Target, a thermonuclease family protein from Phenylobacterium sp.: MLSYKPALPGVIAAITLVGCSRGSPLFMDVPAARAPQVLVLDPDALVIDGRHVRLSNAAAPHLAPHANCWGEALAARQVRQNVQGLVAEAREVTVTPTGGTDEDNRILARVSVDGVDLGQTLLDDGLAVAPGEPRFDWCGPLGANIARVPRVSALTRSGG

Starting design, an 86-residue minibinder: DEEVDERLIDLARQFRDASDDAEKKAIARRFAKLILAHRDTSSELKQMNPEEKKGVDRMEEALDDDDKLVEAFRDFIGLVFWPLGQ

This is the structural model for those sequences.
Amino acid sequence: MLSYKPALPGVIAAITLVGCSRGSPLFMDVPAARAPQVLVLDPDALVIDGRHVRLSNAAAPHLAPHANCWGEALAARQVRQNVQGLVAEAREVTVTPTGGTDEDNRILARVSVDGVDLGQTLLDDGLAVAPGEPRFDWCGPLGANIARVPRVSALTRSGG
Amino acid sequence: DEEVDERLIDLARQFRDASDDAEKKAIARRFAKLILAHRDTSSELKQMNPEEKKGVDRMEEALDDDDKLVEAFRDFIGLVFWPLGQ
Repeated sequence: MLSYKPALPGVIAAITLVGCSRGSPLFMDVPAARAPQVLVLDPDALVIDGRHVRLSNAAAPHLAPHANCWGEALAARQVRQNVQGLVAEAREVTVTPTGGTDEDNRILARVSVDGVDLGQTLLDDGLAVAPGEPRFDWCGPLGANIARVPRVSALTRSGG
Repeated sequence: DEEVDERLIDLARQFRDASDDAEKKAIARRFAKLILAHRDTSSELKQMNPEEKKGVDRMEEALDDDDKLVEAFRDFIGLVFWPLGQ
């Protein structure tokens, strides 16, 4: 290239070196991690990024028509609304399978919402009980219900 | 968005938060009248089990006496509204 070897080429080379600093994209706005795609179907069953999950550590009241009484169905709707609120602002949701599936082929798993176990939160708040046989009776009389509701929050916090 | 169930929950919360006996009686009466007006038409209320239905019947039988109505209402709430501090 014969035009010249002008001093101006040094300016161009400096611009090229500035272009190399763009190889350090630490200055660029990195989009925040996308919010997880979470659909709350039941109080203890979710679809997380397309995976159908049942909480392995918490059993909530059932929605109608699987509830055994109106009170259970009502409680289930309220627990589901609480879970919807917890996941709506979540930045990170983690699924840790615990082995096997339930009768609807949902993955039995622990679910973490921003580092906090969702099932444990429900247990601590008295919105679910540990899974077991027979299933907890959400429809029992007031006195029996009080006696049957585990004090999970106190035990879990001290055990946790 | 205002289902009968949500209106009933709101009344139960208002009862819990009220400190005046006359207010508590008025809220229990509104609750009883609302559930009685809808028990045969609401798909959710039709799902009541026999004990829940008896609880509603007791409130209906107590409509003429504020003290009995509040007692029947407390018994019903104790049966049904688990997340409200049961």

The site centers on a target helix bearing Trp70, Gly71, Leu74, Ala75, Arg77 and Gln78, with Cys69 and Trp138 in nearby loops. Four binder helices and a loop surround target Trp70. Nothing here is measured: structures and binding effects are both computational predictions. Each trial makes its swaps in the working design, the best binder so far.

## Trial 1: N49D and E52I

Binder Asn49 rests against target Cys69, while binder Glu52 touches target Cys69 and Trp70 and hydrogen-bonds to the backbone of Trp70 and Gly71. Predicted affinity for the N49D/E52I variant drops sharply, and no reliable pose emerges. Isoleucine cannot supply those hydrogen bonds, though either swap could be responsible.

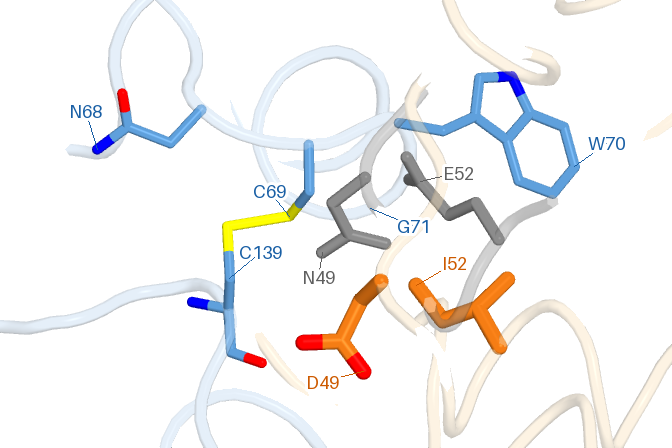
E52I and N49D near target Cys69, Trp70 and Gly71, with old side chains gray, new ones orange and target residues blue. The close-ups each come from a single predicted structure, whose polar contacts are dashed; the text counts only contacts that most of the models share.

## Trial 2: E44H and M48N

In the binder's loop, Glu44 grazes target Trp70 and Arg77, and Met48 lies against Trp70. Together, E44H and M48N greatly impair predicted binding. The binder's placement becomes uncertain, plausibly because short, polar asparagine covers an aromatic ring poorly, though His44 may contribute.

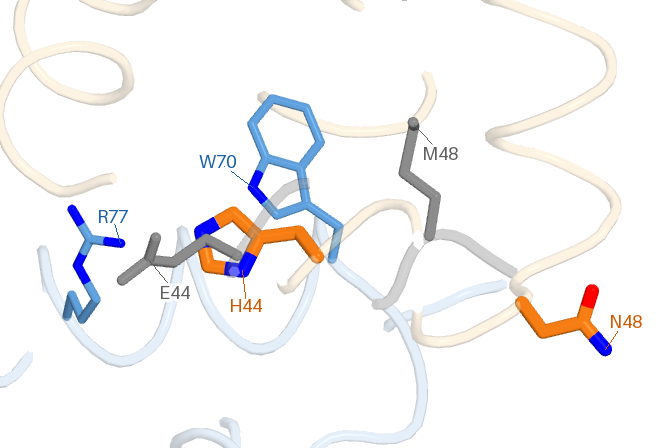
E44H and M48N, overlaid on the earlier pose, beside target Trp70 and Arg77.

## Trial 3: E3P and N49D

Next come E3P, at a position without steady target contact, and N49D, beside target Cys69. Computed affinity worsens greatly, leaving no dependable pose. Proline may disturb the first helix, or the charge at 49 may be unwelcome, which would also fit trial 1.

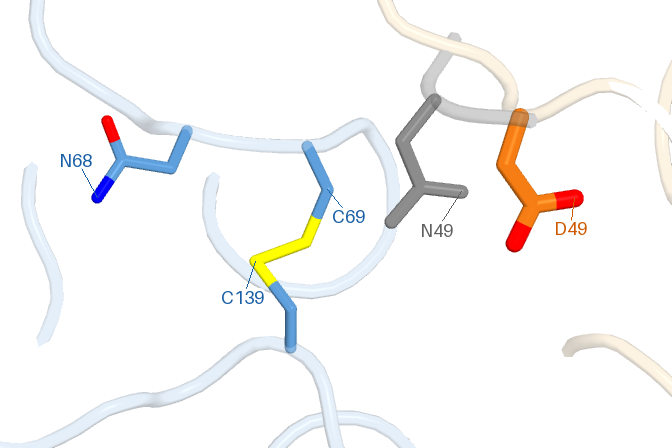
N49D near target Asn68, Cys69 and Cys139.

## Trial 4: N49S and V80A

Binder Asn49 and Val80 contact target Cys69 and Trp70, respectively. Predicted affinity for the N49S/V80A variant goes down. The binder shifts: its Ser49 only brushes Cys69, Ala80 still meets Trp70, and Trp82 reaches target Ala75. The smaller side chains probably fill the interface less well.

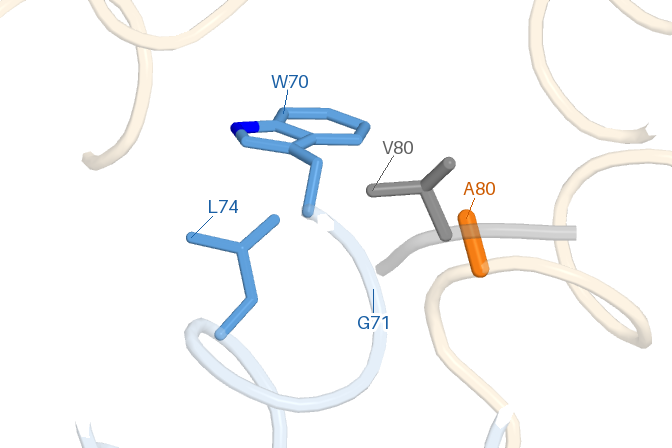
V80A beside target Trp70, Gly71 and Leu74.

## Trial 5: D5E and P83H

Binder Asp5 lies against target Trp70, Leu74 and Arg77, with a hydrogen bond to the first and a salt bridge to the last. Binder Pro83 touches target Ala75. Introducing D5E and P83H improves predicted binding, and this becomes the working design.

In a shifted pose, Glu5 keeps both polar interactions, and His83 spans target Leu74, Ala75 and Gln78. Binder Gln47 now meets target Trp70, and binder Trp82 meets target Pro61 and Ala75. Broader coverage of the target helix may explain the gain, but neither swap can be credited alone.

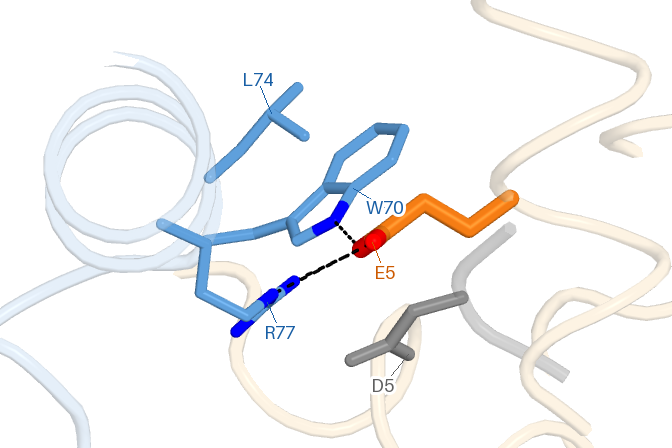
D5E beside target Trp70, Leu74 and Arg77.

## Trial 6: L79I and G85A

L79I changes a residue that skims target Cys139 through Leu142, and G85A one that skims target Ala154. Modelled affinity worsens. Ile79 retains only a light touch on target Leu142, while Ala85 gains target Arg151. These contacts do not clearly explain the loss.

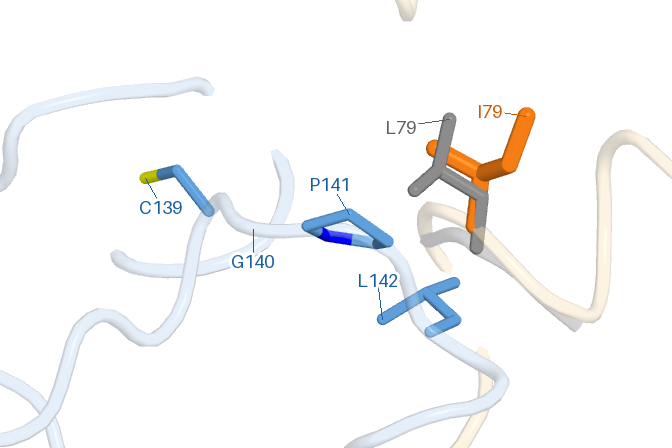
L79I beside target Cys139 through Leu142.

## Trial 7: E5D and E52D

Binder Glu5 bonds to target Trp70 and Arg77, and binder Glu52 to the target backbone at Trp70 and Gly71. Predicted affinity for the E5D/E52D variant falls steeply, with no trustworthy pose. Since the starting design docks with Asp5, suspicion falls on Asp52, which keeps the charge but may be too short to reach the backbone.

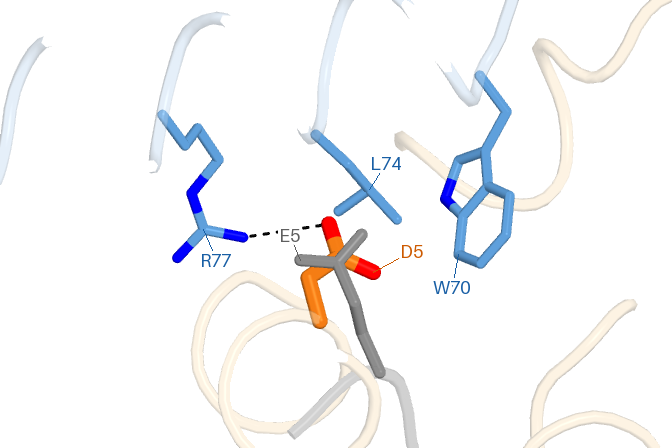
E5D near target Trp70, Leu74 and Arg77.

## Trial 8: L8K and I35Q

Binder Leu8 and Ile35 both press against target Trp70. In this binder, L8K and I35Q severely impair predicted binding. No convincing complex forms, probably because charged and polar groups make a poor lining for a hydrophobic pocket.

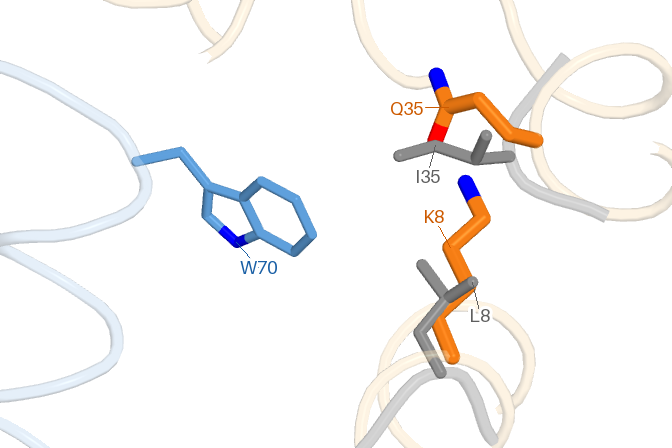
I35Q and L8K, overlaid on the earlier pose, around target Trp70.

## Trial 9: L8K and R16V

L8K again replaces a leucine touching target Trp70, now alongside R16V, at a position with no stable target contact. Computed affinity is much worse. Val16 stays off the interface and Lys8 still touches Trp70, but the binder moves. Its Glu5 loses target Leu74 and cedes the salt bridge with target Arg77 to binder Glu44. Burying lysine's charge is the likely cost.

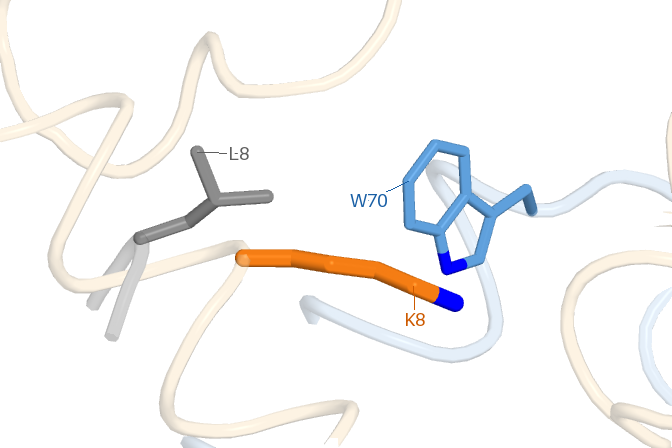
L8K beside target Trp70.

## Trial 10: E2D and E6D

Neither Glu2 nor Glu6 of the binder contacts the target steadily. Predicted affinity for the E2D/E6D variant goes up, and both swaps join the working design.

Asp2 remains free, but Asp6 forms a salt bridge with target Arg77, and binder Arg13 gains a hydrogen bond to target Gln78. Contacts from binder Val80 to target Gly71 and binder Trp82 to target Pro61 disappear. A second acid on Arg77 is a reasonable explanation, although E6D is not tested alone.

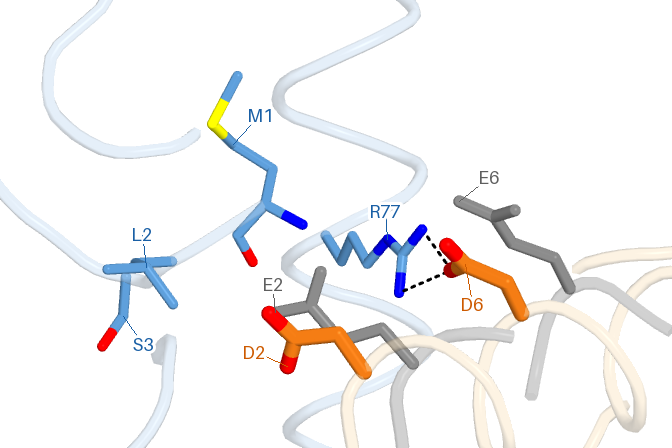
E6D and E2D with target Arg77 and Met1 through Ser3.

## Trial 11: E44M and W82S

Binder Glu44 brushes target Trp70, while binder Trp82 sits against target Ala75, Trp138 and Arg148. Introducing E44M and W82S strongly impairs predicted binding. The pose changes, with Met44 on Trp70 and Ser82 on target Leu142, while binder Leu45 and Phe81 leave Trp70. Serine probably cannot replace the broad ring, and methionine may displace its neighbors.

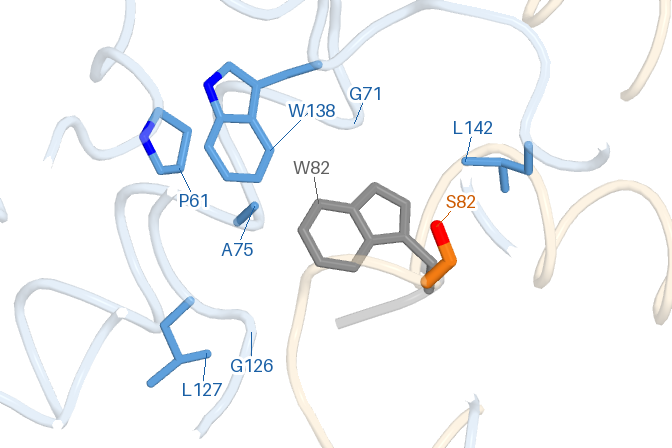
W82S among target residues including Ala75, Trp138 and Leu142.

## Trial 12: E51K and G78A

E51K reverses a charge that just reaches target Pro141, and G78A adds a methyl group where there is no lasting contact. Expected affinity stays about the same, and neither swap is kept. Lys51 has no steady partner, Ala78 grazes target Ala144 and Arg148, and binder Trp82 adds target Ala147. Both swapped positions appear peripheral.

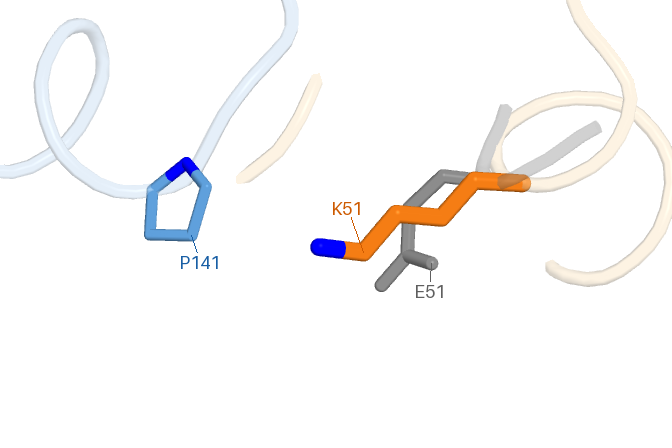
E51K near target Pro141.

## Trial 13: E5D and W82S

Binder Glu5 engages target Trp70, Leu74 and Arg77, and binder Trp82 covers target Ala75, Trp138 and Arg148. Predicted affinity for the E5D/W82S variant decreases. Asp5 keeps its partners, but Ser82 hydrogen-bonds to target Asn145 instead, and the repositioned binder loses its Arg13 bond to target Gln78. A small polar contact seems a poor trade for aromatic packing, though E5D may share the blame.

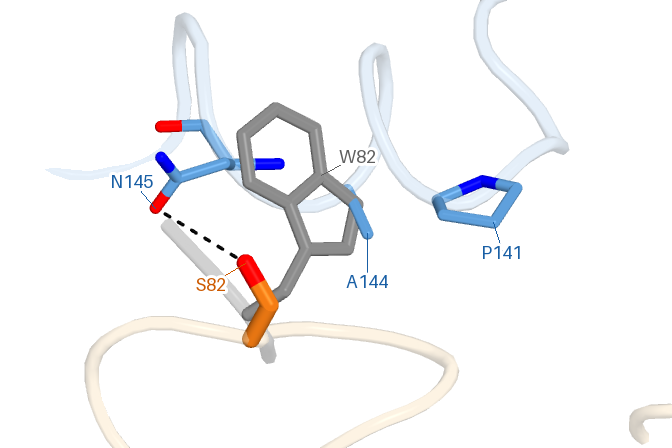
W82S near target Pro141, Ala144 and Asn145, with the old binder overlaid on the new pose.

## Trial 14: Q47A and G78A

Binder Gln47 leans on target Trp70, and their backbones share a hydrogen bond; binder Gly78 has no regular partner. Together, Q47A and G78A greatly weaken predicted binding. The binder shifts, leaving Ala47 only glancing off target Asn68 through Trp70. Because G78A is tolerated in trial 12, losing glutamine is the likelier cause.

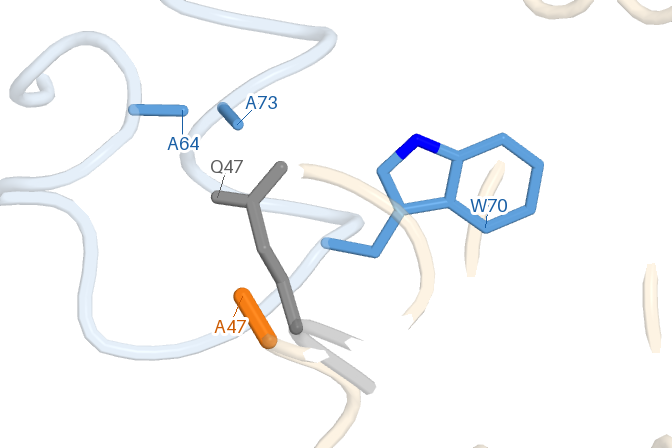
Q47A beside target Ala64, Trp70 and Ala73.

## Trial 15: A18S and Q47A

Here Q47A, which removes the glutamine against target Trp70, accompanies A18S, in a loop off the interface. Modelled affinity worsens sharply. Ser18 makes no steady contact, and the backbone bond at 47 again vanishes as the pose moves. The glutamine side chain may hold its own backbone in position for bonding.

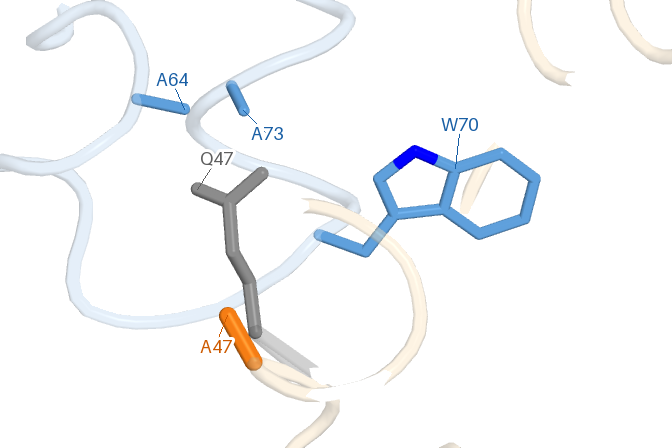
Q47A with target Ala64, Trp70 and Ala73.

## Trial 16: Q47A and W82S

Binder Gln47 holds target Trp70, and binder Trp82 contacts target Ala75, Trp138 and Arg148. Predicted affinity for the Q47A/W82S variant plunges. In the altered pose, Ala47 makes only faint contacts, Ser82 bonds to the backbone of target Ala144, and binder Glu5 loses its interactions with target Trp70, Leu74 and Arg77. Removing both supports apparently unsettles the first helix's contacts too.

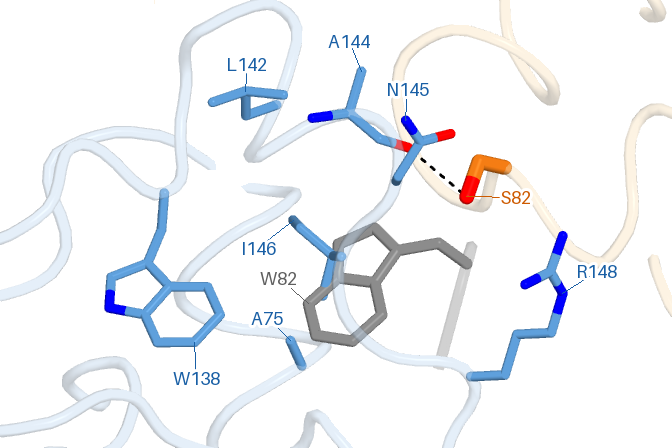
W82S among target residues including Trp138, Ala144 and Arg148.

## Trial 17: E5F and Q47K

Binder Glu5 and Gln47 both hydrogen-bond to target Trp70, and Glu5 also pairs with target Arg77. Introducing E5F and Q47K severely impairs predicted binding, and the binder cannot be placed with confidence. Phenylalanine cannot reproduce the acid's polar interactions, and lysine may fit poorly beside Trp70; their effects are not separated.

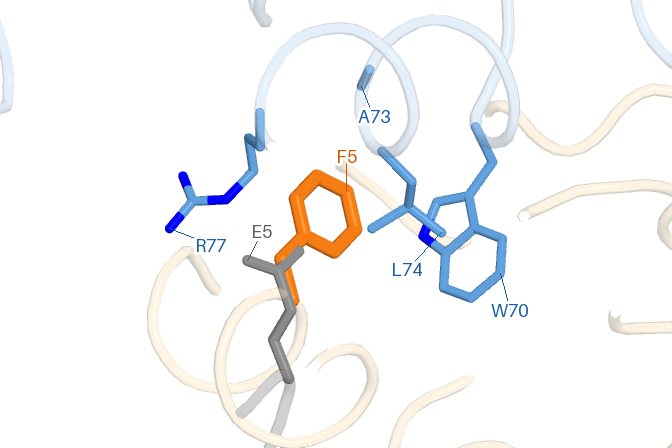
E5F near target Trp70, Leu74 and Arg77.

## Trial 18: I9V and M48I

I9V shortens a side chain touching target Leu74, and M48I puts a branched one in place of the methionine on target Trp70. Computed affinity is far worse. The pose moves; Val9 scarcely reaches Leu74, although Ile48 still contacts Trp70. Length and shape appear to matter even when hydrophobic character is preserved.

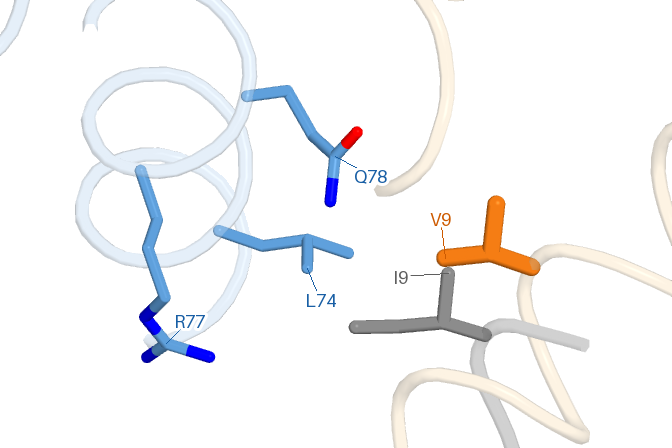
I9V beside target Leu74, Arg77 and Gln78.

## The final design

The best design comes from trial 10 and carries E2D, D5E, E6D and P83H. Its predicted binding is far better than the start's, and its interface is modelled with confidence.

Final sequence: DDEVEDRLIDLARQFRDASDDAEKKAIARRFAKLILAHRDTSSELKQMNPEEKKGVDRMEEALDDDDKLVEAFRDFIGLVFWHLGQ

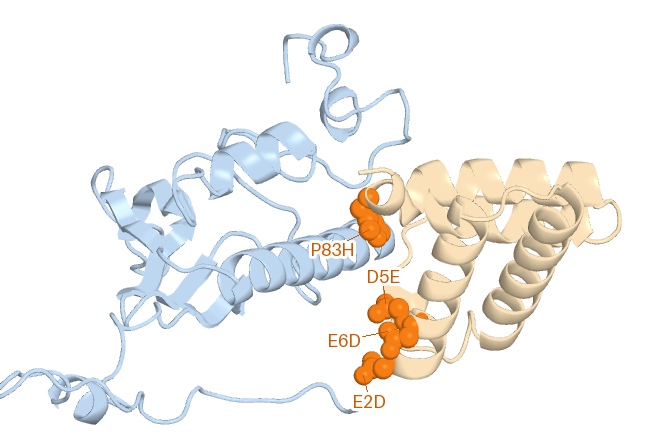
The final complex, with the target pale blue, the binder pale orange and side chains that differ from the start as orange spheres.

## What this target wants

The predictions favor enclosing target Trp70 in a closely fitted hydrophobic pocket, built from binder Leu8, Ile35, Leu45, Met48, Phe76, Val80 and Phe81. Binder Gln47 and Glu52 secure the target backbone there, with neutral Asn49 against target Cys69.

Further along the target helix, they favor acids at binder positions 5 and 6 for target Arg77, isoleucine at 9 for Leu74, and arginine at 13 for Gln78. Rings suit binder positions 82 and 83, where tryptophan reaches target Trp138 and histidine covers the helix.

Because swaps come in pairs, individual preferences remain inferences. The predictions argue against charged or polar replacements in the pocket lining, an acid at 49, branching at 48, and shorter side chains at 9, 47, 52 or 82.